Designing a minibinder against RpfC

The target is the sensory/regulatory protein RpfC from Bacteroidota.

Target sequence, possibly a single domain: MKATTPARLKRVLLIDDNEIDNFINERIITSTNFSEECTVKTSADAAVDYLKGVGSNTEVLPQLIFLDLNMPGKDGFAFLEIFNTLEKGIRDFCRVVVLSSSISPEDINRASAHPNVIKYLNKPLAEKYLEAIEL

Starting minibinder sequence: SKKEKLDKALEQFLKDLAELKKEKDAKKIKEKLFEVGKSLFTLQRLDAGEEEPDEKKAEKAGKRMVKMLEKYQKKYGKKKATPMKVLSAHFENQ

Here is the predicted structure of the unmutated complex.
């Protein structure tokens, strides 16, 4: 049985094409009781479709999005650009944490410039990283 | 506690995975993939609620991972059949 106390968040979204990283990160989110629900999308397009399908319904929207930068086709930066075109309700509610293996200062600076990106973290996720996230 | 066992198993899996990812010697890759298969099995059993995952079954899971790598290498060649692709296929079949 999982913990009886409420998780910190209701819903998070993981966006990453790497199945191993998704398995690891989902387990870390669950084991730390960080979120009640964790939805995984393996492409930017799938993530956009998911968010559009929810719309501005904050009861179902993820409070926090973990975003990988390195995805085939549309990468994480492409996701952020498309995110800017989504409904105001989505843009106002969802916050983004970039979770990437890149240590490039260019990637860090570019991602951190986005108004919804609140933190840049290196993979894999860790309990101390989650503790440091403030919403 | 259950959380402590899960945390320890996750740490072990992450250590084994990191060692596998940086290994370049073909023989050592198989040894490290074996260890990844063992620690992943233990982690998955604990995550599913098992209190004392069976070590012999973990060893069998590790051996299956190595055999899968060998099978993929025979079919697709060593360049295309990497240990990380074997792990990806494992998760796809879950």
């Amino acid at each position: 049985m999982k913990a009886t106390t409420p998780a910190r968040l209701k819903r998070v979204l993981l966006i990453d094409d790497n199945e191993i990283d998704n398995f690891i990160n989902e387990r870390i989110i669950t084991s730390t009781n960080f979120s009640e629900e964790c939805t995984v999308k393996t492409s930017a397009d799938a993530a956009v479709d998911y968010l559009k399908g929810v719309g501005s319904n904050t009861e179902v929207l993820p409070q926090l999005i973990f975003l990988d930068l390195n995805m085939p086709g549309k990468d994480g930066f492409a996701f952020l650009e498309i995110f800017n075109t989504l409904e105001k309700g989505i843009r106002d509610f969802c916050r983004v944490v970039v979770l990437s293996s890149s240590i490039s200062p260019e990637d860090i600076n570019r991602a951190s410039a986005h108004p919804n990106v609140i933190k840049y973290l290196n993979k894999p996720l860790a309990e101390k990283y989650l503790e440091a996230i403030e919403l | 506690s259950k959380k402590e066992k899960l945390d320890k198993a996750l740490e072990q899996f992450l250590k084994d995975l990191a060692e596998l990812k940086k290994e370049k010697d073909a023989k050592k890759i198989k040894e490290k993939l074996f260890e990844v298969g063992k620690s992943l099995f233990t982690l998955q059993r604990l995550d599913a609620g098992e209190e004392e995952p069976d070590e012999k079954k973990a060893e069998k899971a590790g051996k299956r991972m190595v055999k899968m790598l060998e099978k993929y290498q025979k079919k697709y060649g060593k360049k295309k059949a990497t240990p990380m692709k074997v792990l990806s296929a494992h998760f796809e079949n879950q």

All structures and binding effects here are computed predictions, so experiments might show something different.

The first design makes the edit L10F in the binder's first helix, where Leu10 only grazes the target's Ile28. The binder with L10F is predicted to bind more avidly than the starting design and becomes the running best. Phe10 rests against the target's Ile24, Arg27 and Ile28, so the larger ring probably covers a mostly hydrophobic patch that leucine hardly reaches.

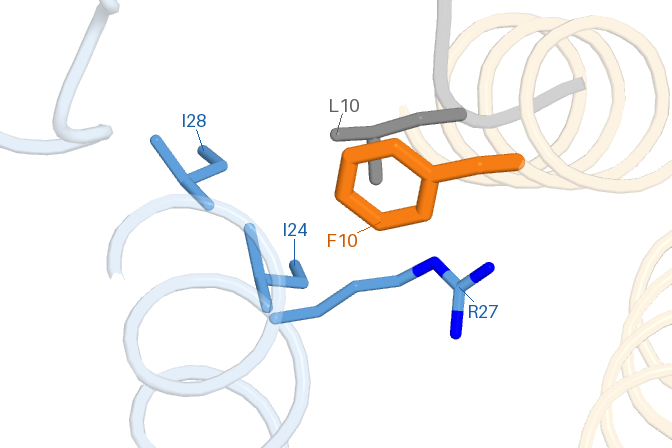
L10F is shown with the old side chain in gray, the new one in orange, and the target's Ile24, Arg27 and Ile28 in blue. The close-ups each come from a single predicted structure, whose polar contacts are dashed; some don't hold up in repeat predictions, and the text doesn't count them.

In the binder's second helix, D47N replaces an aspartate that forms a salt bridge with the target's Arg27. The predicted interaction suffers, and Asp47 stays. Asn47 makes only glancing contact with Arg27, although the binder's Leu6 now leans on that arginine. Asparagine is about the size of aspartate but neutral, which points to the lost charge as the cause.

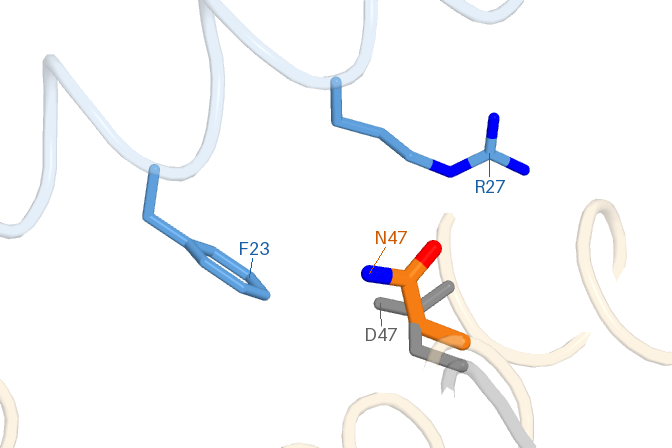
D47N is shown with the target's Phe23 and Arg27.

The edit L17R changes a first-helix leucine that brushes the target's Ile20 and Ile24. If tested, it is expected to come out behind the running best, so it is set aside. Arg17 forms a salt bridge with the target's Asp21 and lies against Ile24, but the binder's Phe13 and Leu40 both lose their packing with the target's Phe23. The new ion pair apparently does not pay for the hydrophobic contact lost elsewhere.

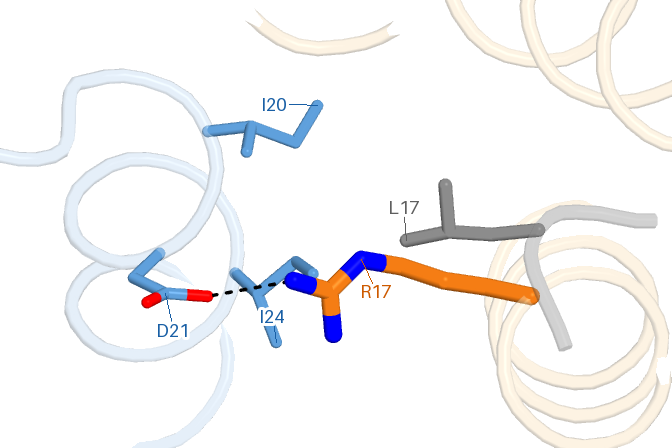
L17R is shown with the target's Ile20, Asp21 and Ile24.

With F10K, lysine replaces the binder ring that covers the target's Ile24, Arg27 and Ile28. Honestly, this mutant looks like a large step backward in the predictions, and Phe10 remains. The variant cannot be placed reliably on the target, so its contacts are unknown. A plausible explanation is that lysine gives up the ring's hydrophobic surface while bringing a positive charge near Arg27.

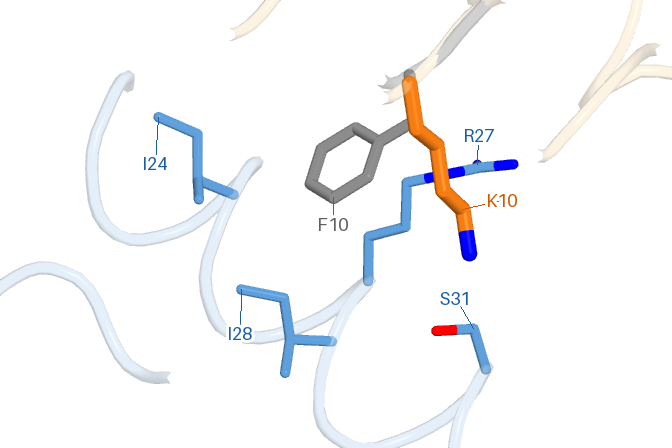
F10K is laid onto the earlier design's pose, with the target's Ile24, Arg27, Ile28 and Ser31.

Further along the first helix, A18Q alters an alanine that has no lasting contact with the target. The binder with A18Q is predicted to bind about as avidly as the running best, and the edit is not carried forward. Gln18 finds no steady partner either, which likely explains why the longer, polar side chain matters so little.

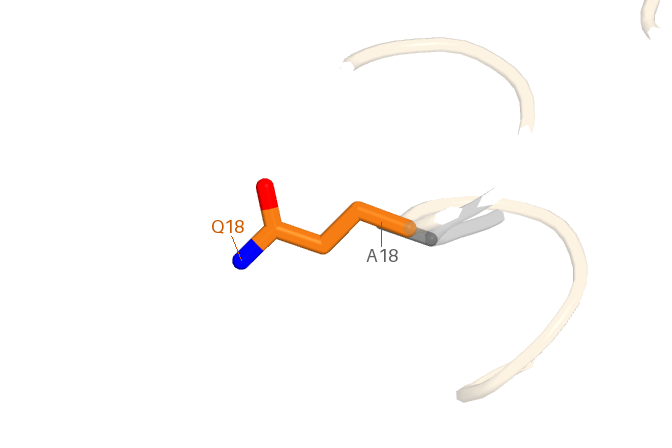
A18Q is shown with no target residue close enough to draw.

In the binder's fourth helix, L87V shortens a leucine that sits against the target's Ile20. The modelled interaction suffers, so Leu87 is kept. Val87 still meets Ile20, and the binder even adds contacts, from Ser88 to the target's Ile20 and from Leu6 to its Arg27. The contacts alone do not explain the decline, though the shorter, beta-branched valine may fit less snugly and is generally less at home in a helix.

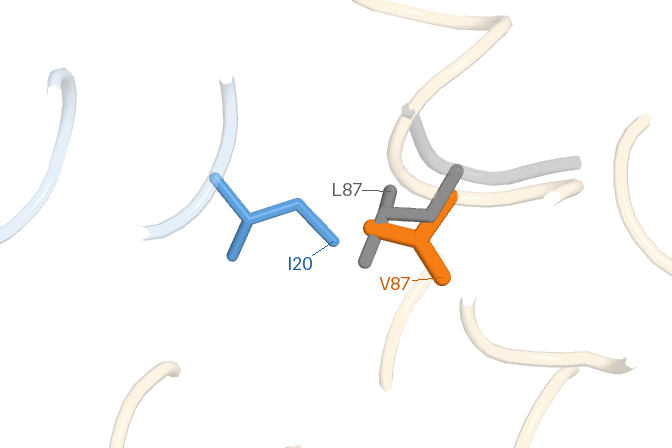
L87V is shown with the target's Ile20.

The edit H90Y exchanges one ring for another at a fourth-helix position with no consistent target contact. If tested, it is expected to finish about level with the running best, which keeps His90. Tyr90 does not engage the target either, suggesting that this position lies outside the binding surface.

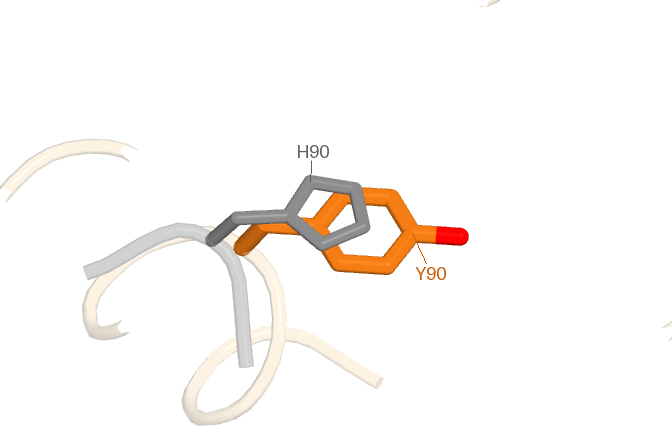
H90Y is shown with no target residue near enough to include.

Next door, F91H replaces a binder phenylalanine that lies against the target's Glu19, Ile20 and Phe23. In the predictions this mutant looks like a major step backward, and it is dropped. No dependable bound arrangement emerges for it. Histidine is aromatic but much more polar than phenylalanine, and probably makes a poor partner for the greasy side chains of Ile20 and Phe23.

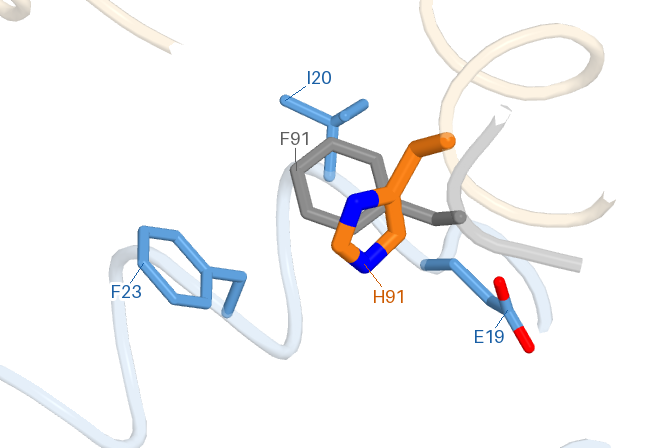
F91H is shown with the target's Glu19, Ile20 and Phe23.

The edit L17F returns to the binder leucine that lightly touches the target's Ile20 and Ile24. The binder with L17F is expected to bind about as avidly as the running best, so Leu17 stays. Phe17 presses more fully on both isoleucines, yet that brings no clear predicted gain. The position seems to tolerate a hydrophobic ring better than a charged arginine, without rewarding the extra bulk.

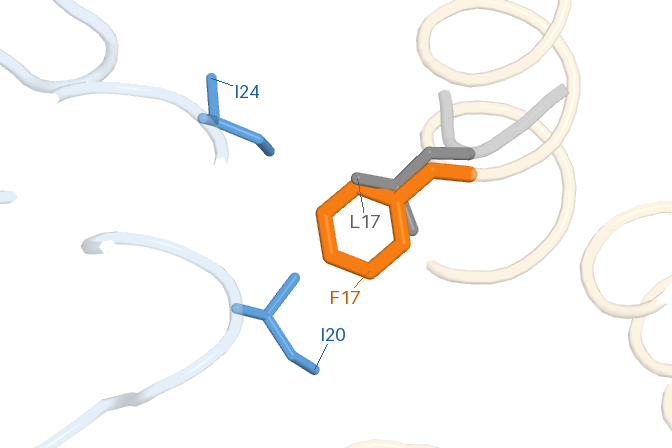
L17F is shown with the target's Ile20 and Ile24.

With D47Q, glutamine takes the place of the binder aspartate paired with the target's Arg27. The computed interaction suffers, and the edit is left behind. Gln47 lies against the target's Phe23 instead, while the binder's Asp7 picks up a salt bridge to Arg27. That substitute evidently falls short, which suggests that it matters where the negative charge sits.

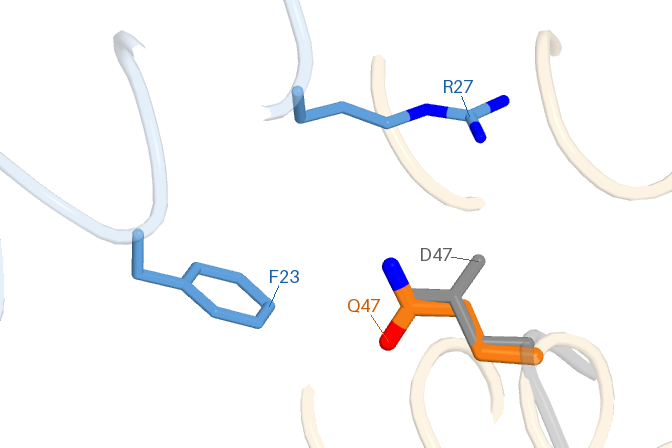
D47Q is shown with the target's Phe23 and Arg27.

Near the start of the first helix, L6Q changes a leucine that just reaches the target's Arg27. If tested, it is expected to come out ahead, and it joins L10F in the running best. Gln6 touches Arg27 just as lightly, while the binder's Glu92 gains packing against the target's Glu19. These contacts offer no clear explanation, although a polar side chain may suit the rim of the interface better than leucine does.

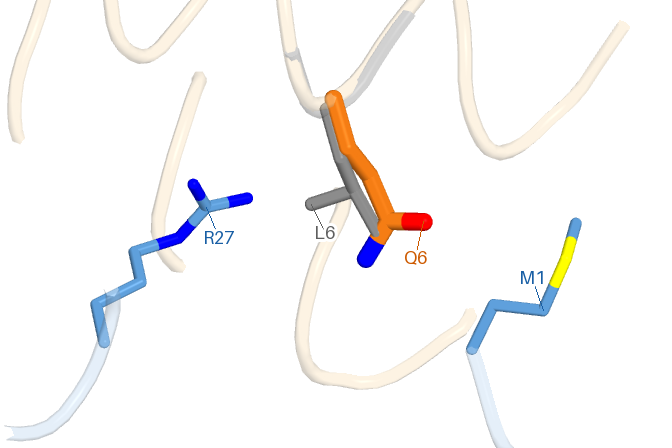
L6Q is shown with the target's Met1 and Arg27.

The edit L87F enlarges the fourth-helix leucine resting on the target's Ile20. As modelled, the mutant looks like a step backward, and Leu87 is retained. Phe87 meets the same isoleucine and gains no new partner. Since both the smaller valine and the larger phenylalanine fare worse, this spot probably calls for leucine's particular size and shape.

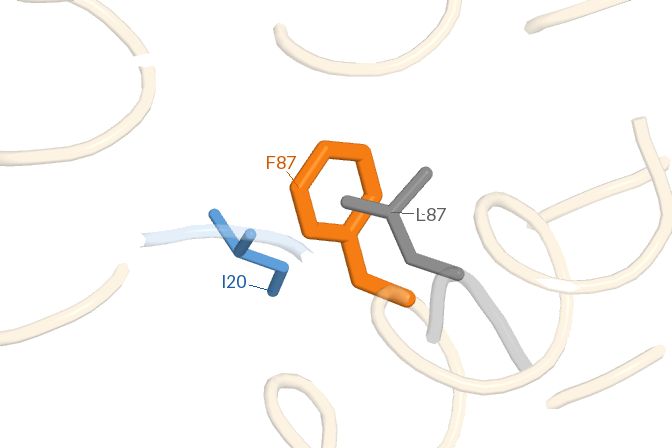
L87F is shown with the target's Ile20.

One helical turn away, F91L puts leucine in place of the binder ring that contacts the target's Glu19, Ile20 and Phe23. The binder with F91L is predicted to bind more avidly, so the running best now carries L6Q, L10F and F91L. Leu91 holds on to Ile20 and Phe23 but no longer presses against Glu19. Read alongside F91H, this suggests that the position needs hydrophobicity more than aromaticity, and that leucine may supply it without crowding a charged neighbor.

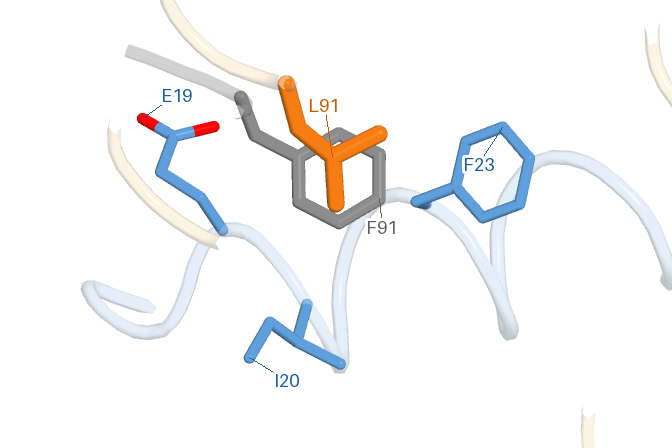
F91L is shown with the target's Glu19, Ile20 and Phe23.

The edit F10Y adds a hydroxyl to the first-helix ring spanning the target's Ile24, Arg27 and Ile28. The predicted interaction suffers, so Phe10 is kept. Tyr10 still reaches Arg27 and Ile28 but loses Ile24. A hydroxyl is costly to bury without a hydrogen-bond partner, and it may shift the ring off part of the hydrophobic patch.

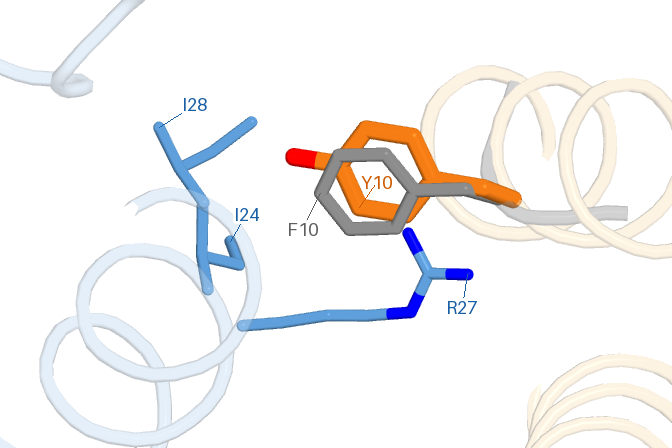
F10Y is shown with the target's Ile24, Arg27 and Ile28.

With D47Y, an aromatic side chain replaces the second-helix aspartate that bridges to the target's Arg27. If tested, it is expected to come out far behind the running best, and Asp47 stays. Tyr47 lies against Arg27 with no salt bridge, and the binder's Leu43 loses its own packing with that arginine. All three neutral replacements fare worse, so the charge appears important, and tyrosine's bulk probably adds to the cost.

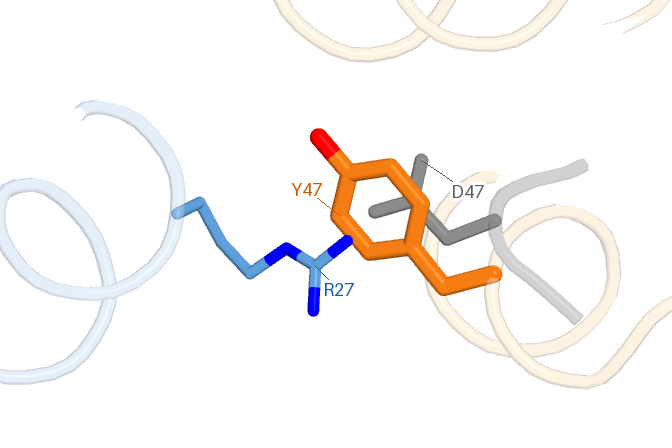
D47Y is shown with the target's Arg27.

Also in the second helix, L40Y replaces a leucine nestled against the target's Phe23. Honestly, the prediction for this mutant looks like a big step backward, and the edit is not kept. Tyr40 still contacts Phe23, so a change of partners does not account for the drop. The larger, more polar side chain may fit badly among the binder residues gathered around that ring.

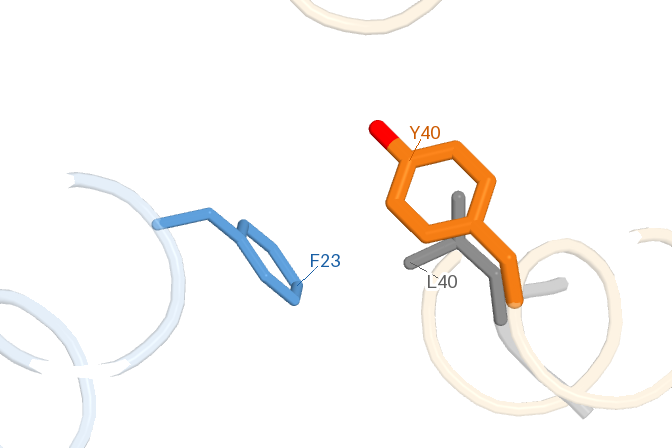
L40Y is shown with the target's Phe23.

The best design overall combines L6Q, L10F and F91L. It ranks far above the starting design in the predictions, and its interface is modelled with confidence.

Final minibinder sequence: SKKEKQDKAFEQFLKDLAELKKEKDAKKIKEKLFEVGKSLFTLQRLDAGEEEPDEKKAEKAGKRMVKMLEKYQKKYGKKKATPMKVLSAHLENQ

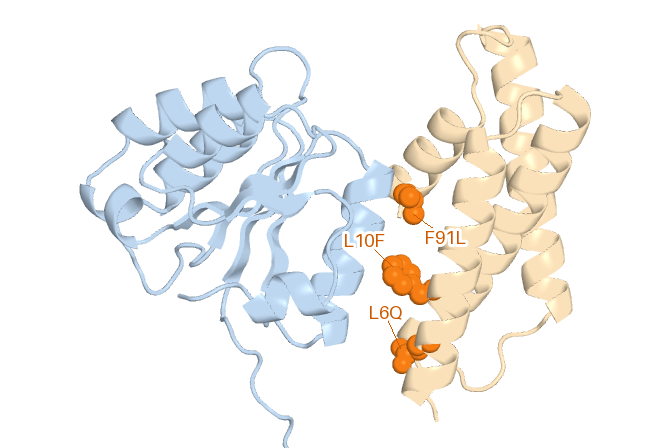
The whole final complex is shown with the target in pale blue, the binder in pale orange, and the side chains changed by L6Q, L10F and F91L as orange spheres.

Against this target, the predictions favor a binder that covers the hydrophobic helical face formed by Ile20, Phe23, Ile24 and Ile28 and offers a negative charge to Arg27. From the binder's first helix, Phe10 spans the target's Ile24, Arg27 and Ile28, supported by Phe13 on Phe23 and Ile24 and by Leu14 on Ile24. From the second, Leu40, Leu43 and Gln44 gather around the target's Phe23, while Asp47 supplies the salt bridge. From the fourth, Met84, Leu87, Ser88 and Leu91 cover the target's Ile20, with Leu91 also reaching Phe23.

The favored binder side chains are phenylalanine at position 10, leucine at 40, 87 and 91, aspartate at 47, and glutamine over leucine at the peripheral position 6. The edits tried at 18 and 90 make little difference. The predictions argue against polar or charged groups at 10 and 91, arginine at 17, tyrosine at 40, a smaller or larger side chain at 87, and any loss of the negative charge at 47. Throughout, they appear to reward side chains that fit their site in shape and polarity more than those that simply add contacts.